The surface that the binder covers on this target, a bacterial probable Fe(2+)-trafficking protein, combines a short strand region, one face of a helix and a loop near the C-terminus. The binder is a nanobody, and residues are numbered sequentially along each chain, not by an antibody scheme.

The target sequence is: MTEQSQDRIVFCQKFQKKLPGLTQPPLPGELGMRIFEHISYQAWQEWRTEQTKIINELKLKVFEKSAQDTLQQHLQKFLFENAKTIFDDKANS

The starting nanobody is: EVQLVESGGGLVQAGESLRLSCAASGSSAPINEWGWYRQPPGKQREGVAAISSYGSTEYAESVKGRFAISKANAKNTVYLQMNSLRPEDTAVYYCKVLIEGDFYWGQGTQVTVSS

A model of the two together, with the target as the first chain:
């Protein structure tokens, strides 16, 4: 029983629907707040699984700065690749 | 219901500046991103500038360095500062917002730049 998130609902940018969110920002800084505001608990848990795969496949030493930068790039793509933007003329509205 | 009201359009001479405003009302959820589109005479609507809730900006290549998007969160308003205007900037300018995965459009404001 890790984070209880059923009382807090966010519009999840990965799944494009309202889902239970996180109870606190999972990372410091602006990226952590972006994830907290826009990413569901389910999407975050899927990232944690994907993160483990990336670490193993690329043999990352997670203490190193270069590995942290690599993981951040993969995180942003994984969580936000389906996010809509203002210049997206193919919005499903 | 979400309503967007653009203002600030008009007729100006080439080289002059205009500032457009778009005030949003009627949303129960925070606005995720604000943007400006324009539709030149006889052409399709094209993106001009966008600003996210966390401050990241994006511009069409044709306006970089001349136009600046900004927002005032307390007024729920987005601005487009248009400097060094050219006749090819003549268009109807539309405000666009993203709220919970849906887009909303304003009615447009005319900008005409004479040579």
């Amino acid at each position: 029983m890790t984070e209880q998130s059923q009382d807090r609902i966010v519009f999840c940018q990965k799944f494009q629907k309202k889902l239970p969110g996180l109870t606190q920002p999972p990372l410091p800084g602006e990226l952590g707040m972006r994830i907290f505001e826009h990413i569901s608990y389910q999407a975050w848990q899927e990232w944690r699984t994907e993160q483990t795969k990336i670490i193993n496949e690329l043999k990352l030493k997670v203490f190193e700065k270069s590995a942290q930068d690599t993981l951040q790039q993969h995180l942003q793509k994984f969580l936000f690749e389906n996010a809509k933007t203002i210049f997206d003329d193919k919005a499903n509205s | 219901e979400v309503q967007l009201v653009e203002s600030g359009g008009g007729l100006v001479q080439a080289g002059e500046s205009l500032r457009l405003s778009c005030a949003a009302s009627g949303s129960s959820a925070p606005i995720n991103e604000w943007g400006w589109y324009r539709q030149p005479p006889g052409k399709q609507r094209e993106g001009v500038a966008a600003i996210s809730s966390y401050g990241s900006t994006e511009y069409a290549e044709s306006v970089k360095g001349r136009f600046a998007i900004s927002k005032a969160n307390a007024k729920n308003t987005v601005y487009l500062q248009m400097n060094s205007l050219r006749p090819e900037d003549t268009a109807v300018y539309y405000c666009k917002v993203l709220i919970e995965g849906d887009f909303y459009w304003g009615q447009g404001t005319q900008v005409t730049v004479s040579s």

All structures here are computed, and the effect of each edit is inferred from a prediction of the interface, not from measurement. Every design is made by editing the incumbent, the best nanobody so far, and is compared with it. At the outset, the nanobody's Glu33, Tyr37 and Lys96 hydrogen-bond to the backbone of target Ile86, while CDR2 reaches the helix and CDR3 lies against target Phe11, Lys18 and Lys84.

Changing lysine 96 to tryptophan in CDR3 is predicted to be very harmful. The lysine packs against target Ile86 and donates a hydrogen bond to its backbone, whereas the variant has no reliable bound pose. A rigid indole probably cannot reproduce the reach of a slender, amine-tipped chain, and the starting nanobody remains the incumbent.

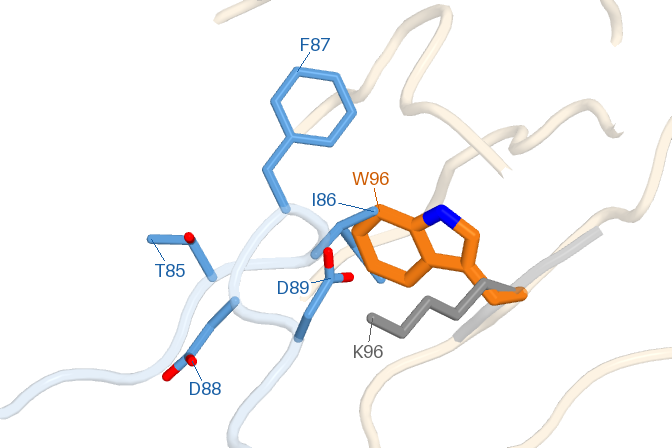
Lysine 96 to tryptophan, laid onto the incumbent's pose near target Thr85 to Asp89, with the old side chain gray, the new one orange and target residues blue. The close-ups each come from a single predicted structure, whose polar contacts are dashed; some don't hold up in repeat predictions, and the text doesn't count them.

A design combining tyrosine 54 to phenylalanine in CDR2 with leucine 98 to serine, glycine 101 to arginine and phenylalanine 103 to histidine in CDR3 is expected to reduce affinity sharply. Tyr54 loses the hydroxyl available for its hydrogen bond to target Arg34. The other edits all alter residues touching target Lys84, stripping nonpolar surface and bringing in a like charge. No convincing complex emerges, and the blame cannot be divided.

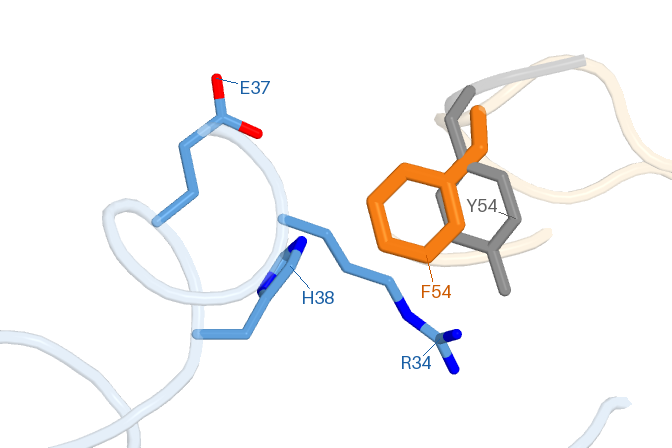
Tyrosine 54 to phenylalanine, laid onto the incumbent's pose beside target Arg34, Glu37 and His38.

Asparagine 32 to serine and tryptophan 34 to methionine in CDR1, with tyrosine 54 to histidine and glutamate 58 to valine in CDR2, are together expected to enhance affinity. Position 32 trades packing on target His38 for a hydrogen bond to Gln13. His54 keeps the packing and hydrogen bond with target Arg34, and Met34 only grazes target Ile86, as the tryptophan did. Val58 still meets target Phe87, perhaps a better partner for a nonpolar group than for a carboxylate. No edit can be credited alone, and all four enter the incumbent.

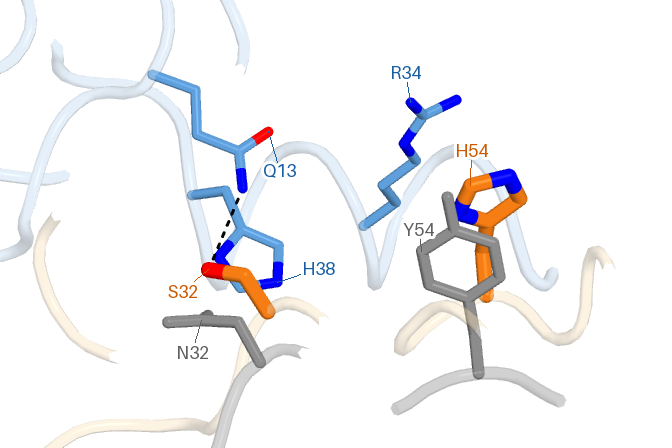
Tyrosine 54 to histidine and asparagine 32 to serine, with target Gln13, Arg34 and His38.

Tyrosine 59 to glutamine is predicted to be harmless, though no improvement. Neither side chain at this CDR2 position makes lasting contact with the target, which plausibly explains the indifference. The incumbent keeps its tyrosine.

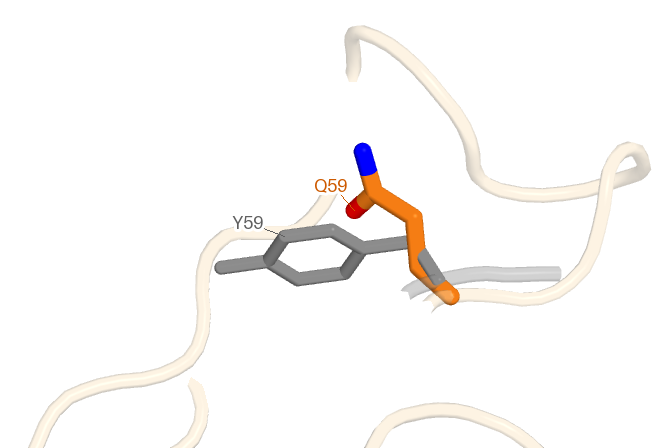
Tyrosine 59 to glutamine, with no target residue near enough to draw.

Pairing proline 30 to isoleucine in CDR1 with valine 58 to histidine is predicted to be helpful. The proline only brushes target Glu37 and His38, while the longer isoleucine packs on Glu37. His58 preserves the contact with target Phe87, now ring against ring. The fuller packing at position 30 may account for the gain, but the edits are not separated, and both are carried forward.

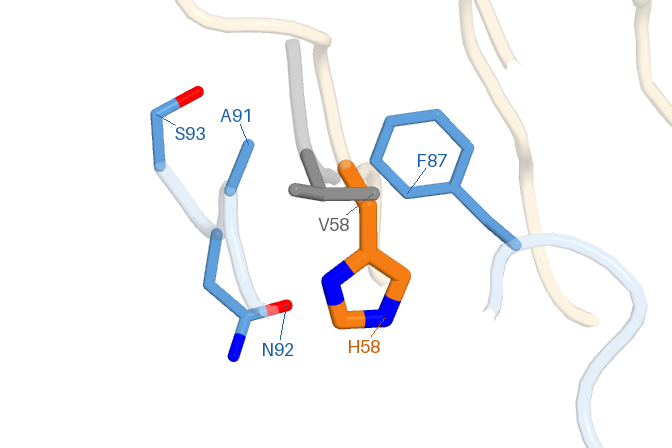
Valine 58 to histidine, with target Phe87, Ala91, Asn92 and Ser93.

A design carrying serine 32 to glycine and glycine 35 to isoleucine in CDR1, plus leucine 98 to proline and glycine 101 to alanine, is expected to reduce affinity greatly. In the incumbent, Ser32 now only skims target Gln13 and His38, and Gly35 skims Ile86, while Leu98 and Gly101 both engage target Lys84. The variant cannot be placed with confidence. Adding a proline and exchanging glycines could distort the loops, although no single cause is isolated.

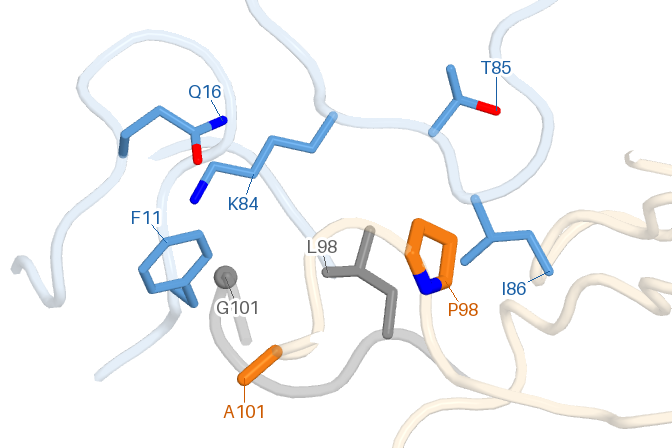
Glycine 101 to alanine and leucine 98 to proline, laid onto the incumbent's pose by target Phe11, Gln16 and Lys84 to Ile86.

On its own, glycine 101 to tyrosine is predicted to be strongly harmful. The glycine hydrogen-bonds through its backbone to target Lys84, and with tyrosine no dependable pose is found. Glycine may permit a CDR3 turn, or a close approach to the target, that an aromatic residue makes costly.

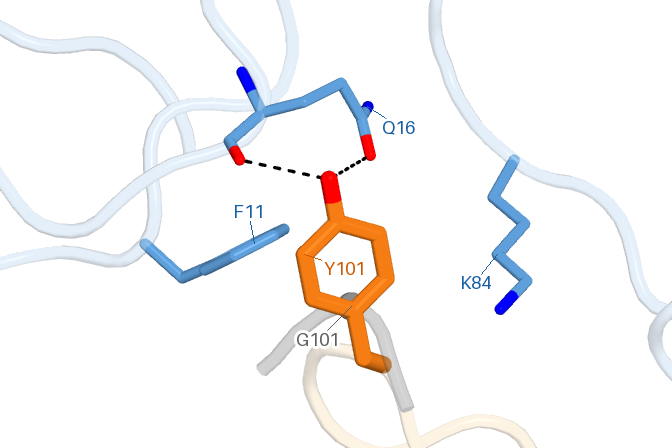
Glycine 101 to tyrosine, with target Phe11, Gln16 and Lys84.

Serine 32 to aspartate together with glycine 101 to aspartate is expected to reduce affinity severely. The edits affect a marginal contact with target Gln13 and His38 and the backbone bond to Lys84. A carboxylate might seem a natural partner for that lysine, yet the modelled complex is left uncertain. This fits a need for glycine at 101, though Asp32 may contribute.

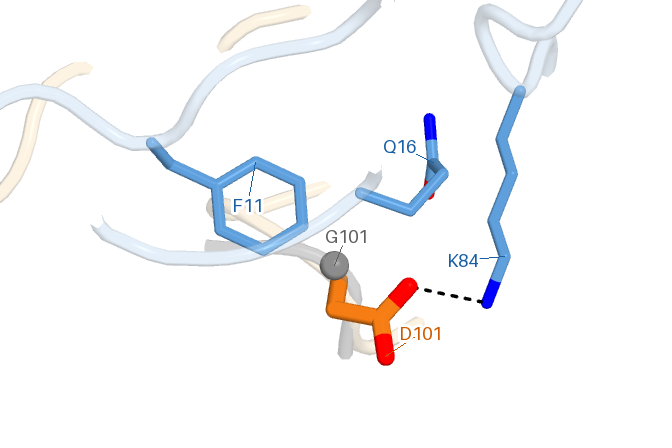
Glycine 101 to aspartate, with target Phe11, Gln16 and Lys84.

Threonine 57 to serine is expected to leave affinity essentially unchanged. The edit removes a methyl group from a CDR2 residue that has no persistent target contact before or after. The incumbent stands.

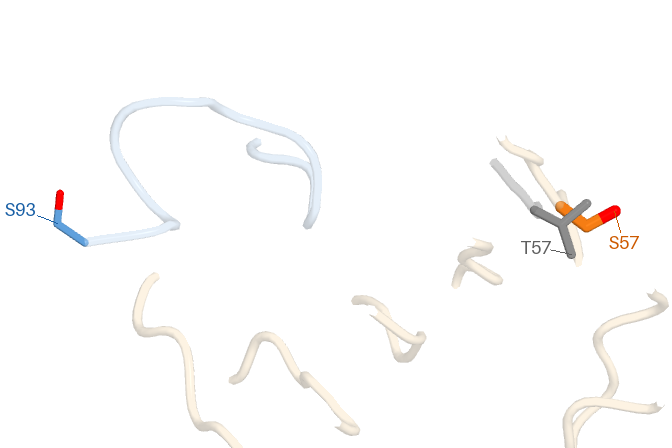
Threonine 57 to serine, with target Ser93.

The CDR1 edit alanine 29 to methionine is expected to enhance affinity. Neither residue contacts the target steadily, but the pose shifts, and neighbouring Ile30 leaves target Glu37 to pack on Ile9, Val10 and Phe11. This nonpolar strand patch is a better chemical match for isoleucine, so the benefit is probably indirect. The contacts do not show why methionine causes the shift. Met29 joins the incumbent.

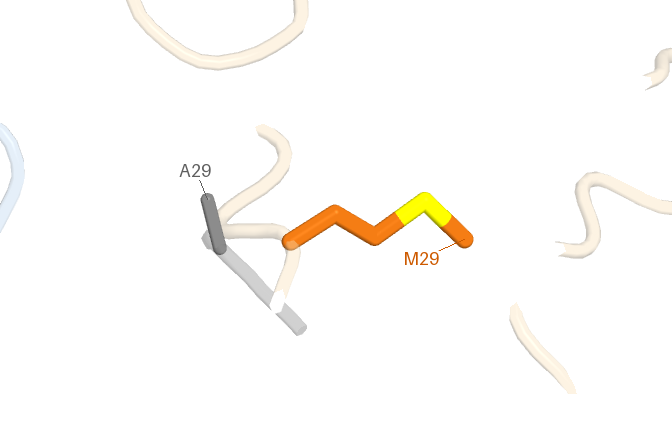
Alanine 29 to methionine, with the earlier binder laid onto the new pose and no target residue near enough to draw.

Serine 56 to glycine in CDR2, combined with glycine 101 to leucine, is predicted to be harmful. Position 56 stays at the fringe of target Glu30. Leu101 retains the backbone bond to target Lys84 and adds packing on Phe11 and Gln16, but the nanobody's His54 loses a hydrogen bond to target Glu30. A side chain can therefore fit at 101, though perhaps at a cost elsewhere; the more flexible Gly56 could equally be what unsettles His54.

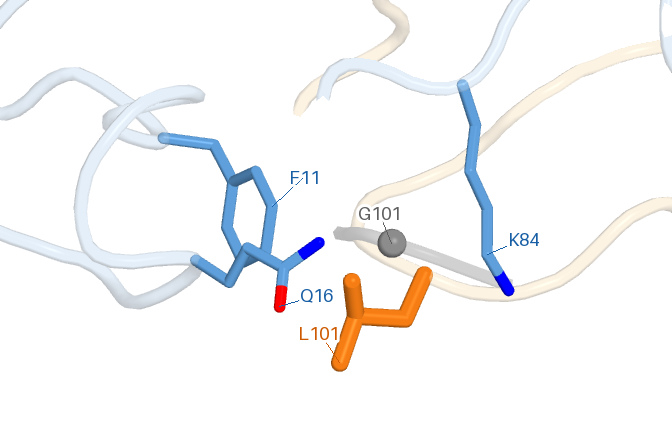
Glycine 101 to leucine, with target Phe11, Gln16 and Lys84.

A large drop in affinity is expected from combining serine 32 to aspartate, alanine 50 to asparagine, histidine 54 to arginine and glycine 101 to arginine. By now the incumbent's His54 hydrogen-bonds to target Glu30 and His38 and also packs on Met33, Arg34 and Glu37, while Ala50 in CDR2 rests on target Ile86 and Phe87. The variant yields no credible pose. Arginine may fit the helix poorly, and asparagine puts a polar group against hydrophobic residues, but the edits at 32 and 101 confound both readings.

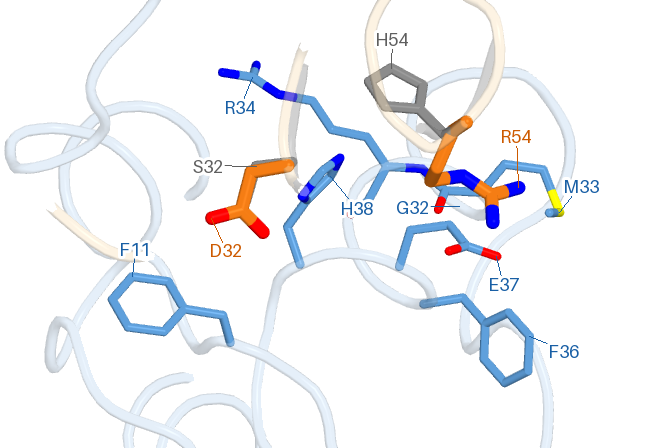
Histidine 54 to arginine and serine 32 to aspartate, laid onto the incumbent's pose near target Phe11, Met33, Arg34, Glu37 and His38.

Methionine 29 to serine, methionine 34 to tryptophan, histidine 54 to tyrosine and histidine 58 to tyrosine are jointly predicted to be very harmful. Tyr54 packs on target Glu30 and Arg34 and hydrogen-bonds to the latter, a narrower footprint than the histidine's. Ile30 also loses the strand patch, consistent with Met29 supporting that arrangement, while position 34 remains marginal. Closer packing of Tyr58 on target Phe87 and a new bond from Ser53 to target Glu37 apparently fail to compensate.

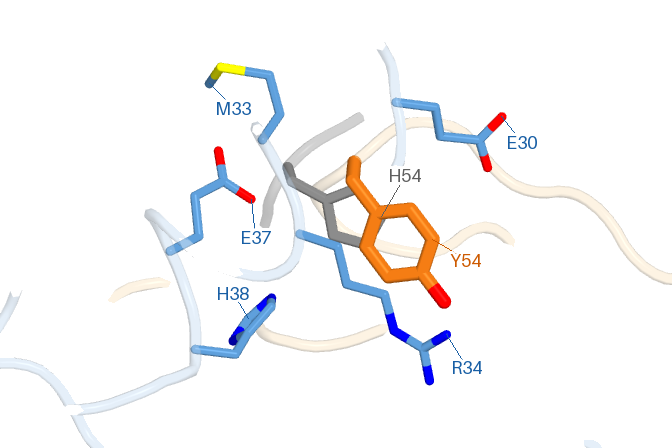
Histidine 54 to tyrosine, with target Glu30, Met33, Arg34, Glu37 and His38.

Glutamate 100 to asparagine in CDR3 is predicted to be harmless, with no clear gain. The glutamate packs on target Phe11 and Lys18 and forms a salt bridge with the lysine; asparagine keeps only the Lys18 packing. Elsewhere, the backbone of the nanobody's Ser28 gains a hydrogen bond to target Lys18, and Lys96 loses its bond to target Ile86. The salt bridge thus appears dispensable, but the incumbent retains Glu100.

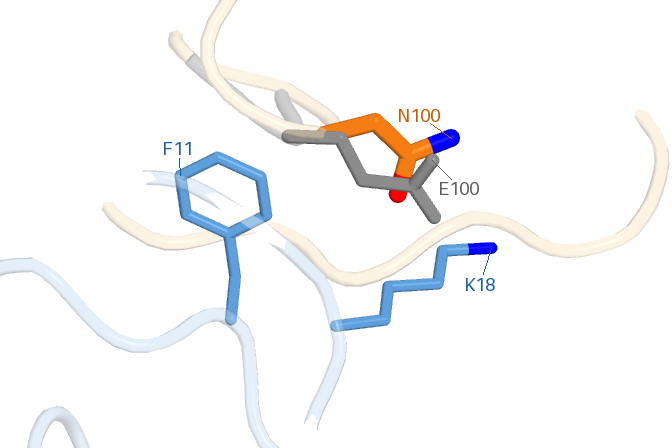
Glutamate 100 to asparagine, with target Phe11 and Lys18.

Glutamate 100 to leucine is expected to reduce affinity drastically. Leucine could in principle pack on target Phe11, but it offers the amine of Lys18 no partner, and no trustworthy pose results. Since asparagine is tolerated, the position probably needs polarity more than charge.

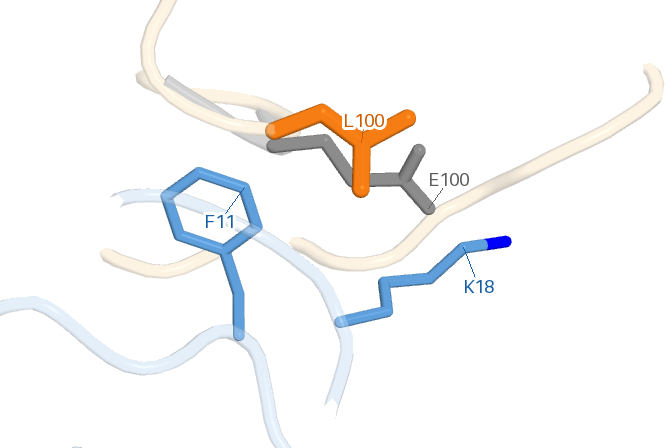
Glutamate 100 to leucine, laid onto the incumbent's pose beside target Phe11 and Lys18.

Serine 28 to tyrosine in CDR1, alongside phenylalanine 103 to serine, is predicted to be harmful. Tyr28 gives up the serine's faint contact with target Lys18, and Ser103 loses the ring's packing across target Lys84, Thr85 and Ile86. Leu98 picks up contact with Ile86, seemingly not enough to make up for it. The missing ring is the likelier cause, although it is not tested alone.

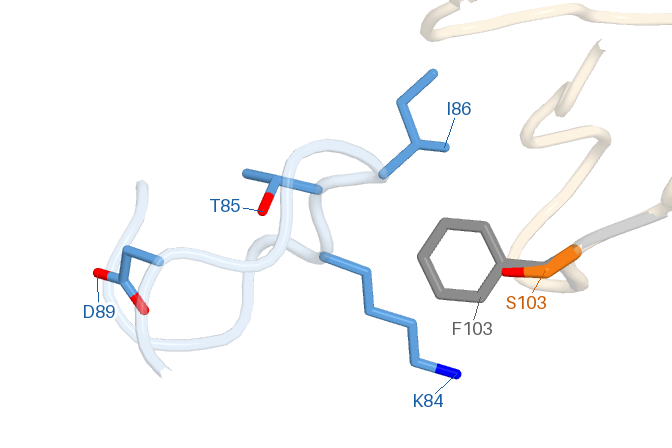
Phenylalanine 103 to serine, with target Lys84, Thr85, Ile86 and Asp89.

Methionine 34 to tryptophan, made singly, is expected to have little effect on affinity. Both residues make only glancing contact with target Ile86. This suggests that position 34 drives neither the gain nor the loss in the earlier combinations that alter it, and the incumbent keeps Met34.

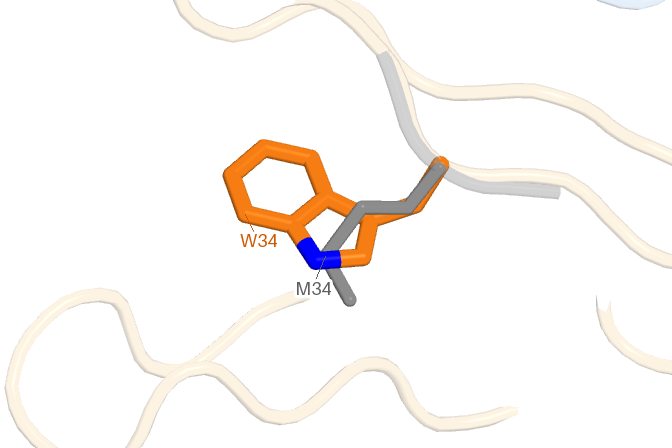
Methionine 34 to tryptophan, with no target residue near enough to draw.

The best design overall is the incumbent established by alanine 29 to methionine. It differs from the start at Met29, Ile30, Ser32, Met34, His54 and His58, has a confidently modelled interface, and is predicted to bind far better.

Its sequence is: EVQLVESGGGLVQAGESLRLSCAASGSSMIISEMGWYRQPPGKQREGVAAISSHGSTHYAESVKGRFAISKANAKNTVYLQMNSLRPEDTAVYYCKVLIEGDFYWGQGTQVTVSS

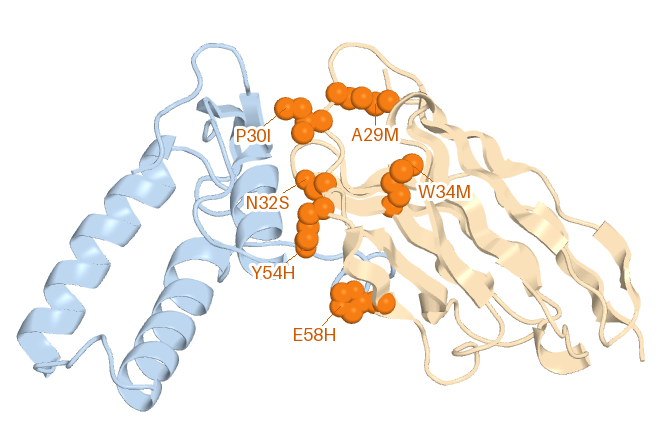
The whole final complex, with the target pale blue, the binder pale orange and side chains that differ from the start as orange spheres.

The predictions favor a binder that holds all three parts of this surface. On the loop, target Ile86 takes backbone hydrogen bonds from Glu33, Tyr37 and Lys96, with nonpolar packing from the small Ala50 and the aromatic Phe103. Leu98 and the backbone of Gly101 engage target Lys84. On the strands, a hydrophobic Ile30 covers target Ile9, Val10 and Phe11, apparently helped by Met29, and a polar residue at 100 faces target Lys18. On the helix, the favored arrangement has a compact, hydrogen-bonding histidine at 54 between target Glu30 and His38, with Ser53 also bonding to His38.

The predictions argue against tryptophan at 96, leucine at 100 and tyrosine at 101, each harmful alone. More tentatively, they discourage any replacement of Gly101 or loss of the ring at 103. Positions 34, 57 and 59 tolerate the substitutions tried, but offer no predicted gain.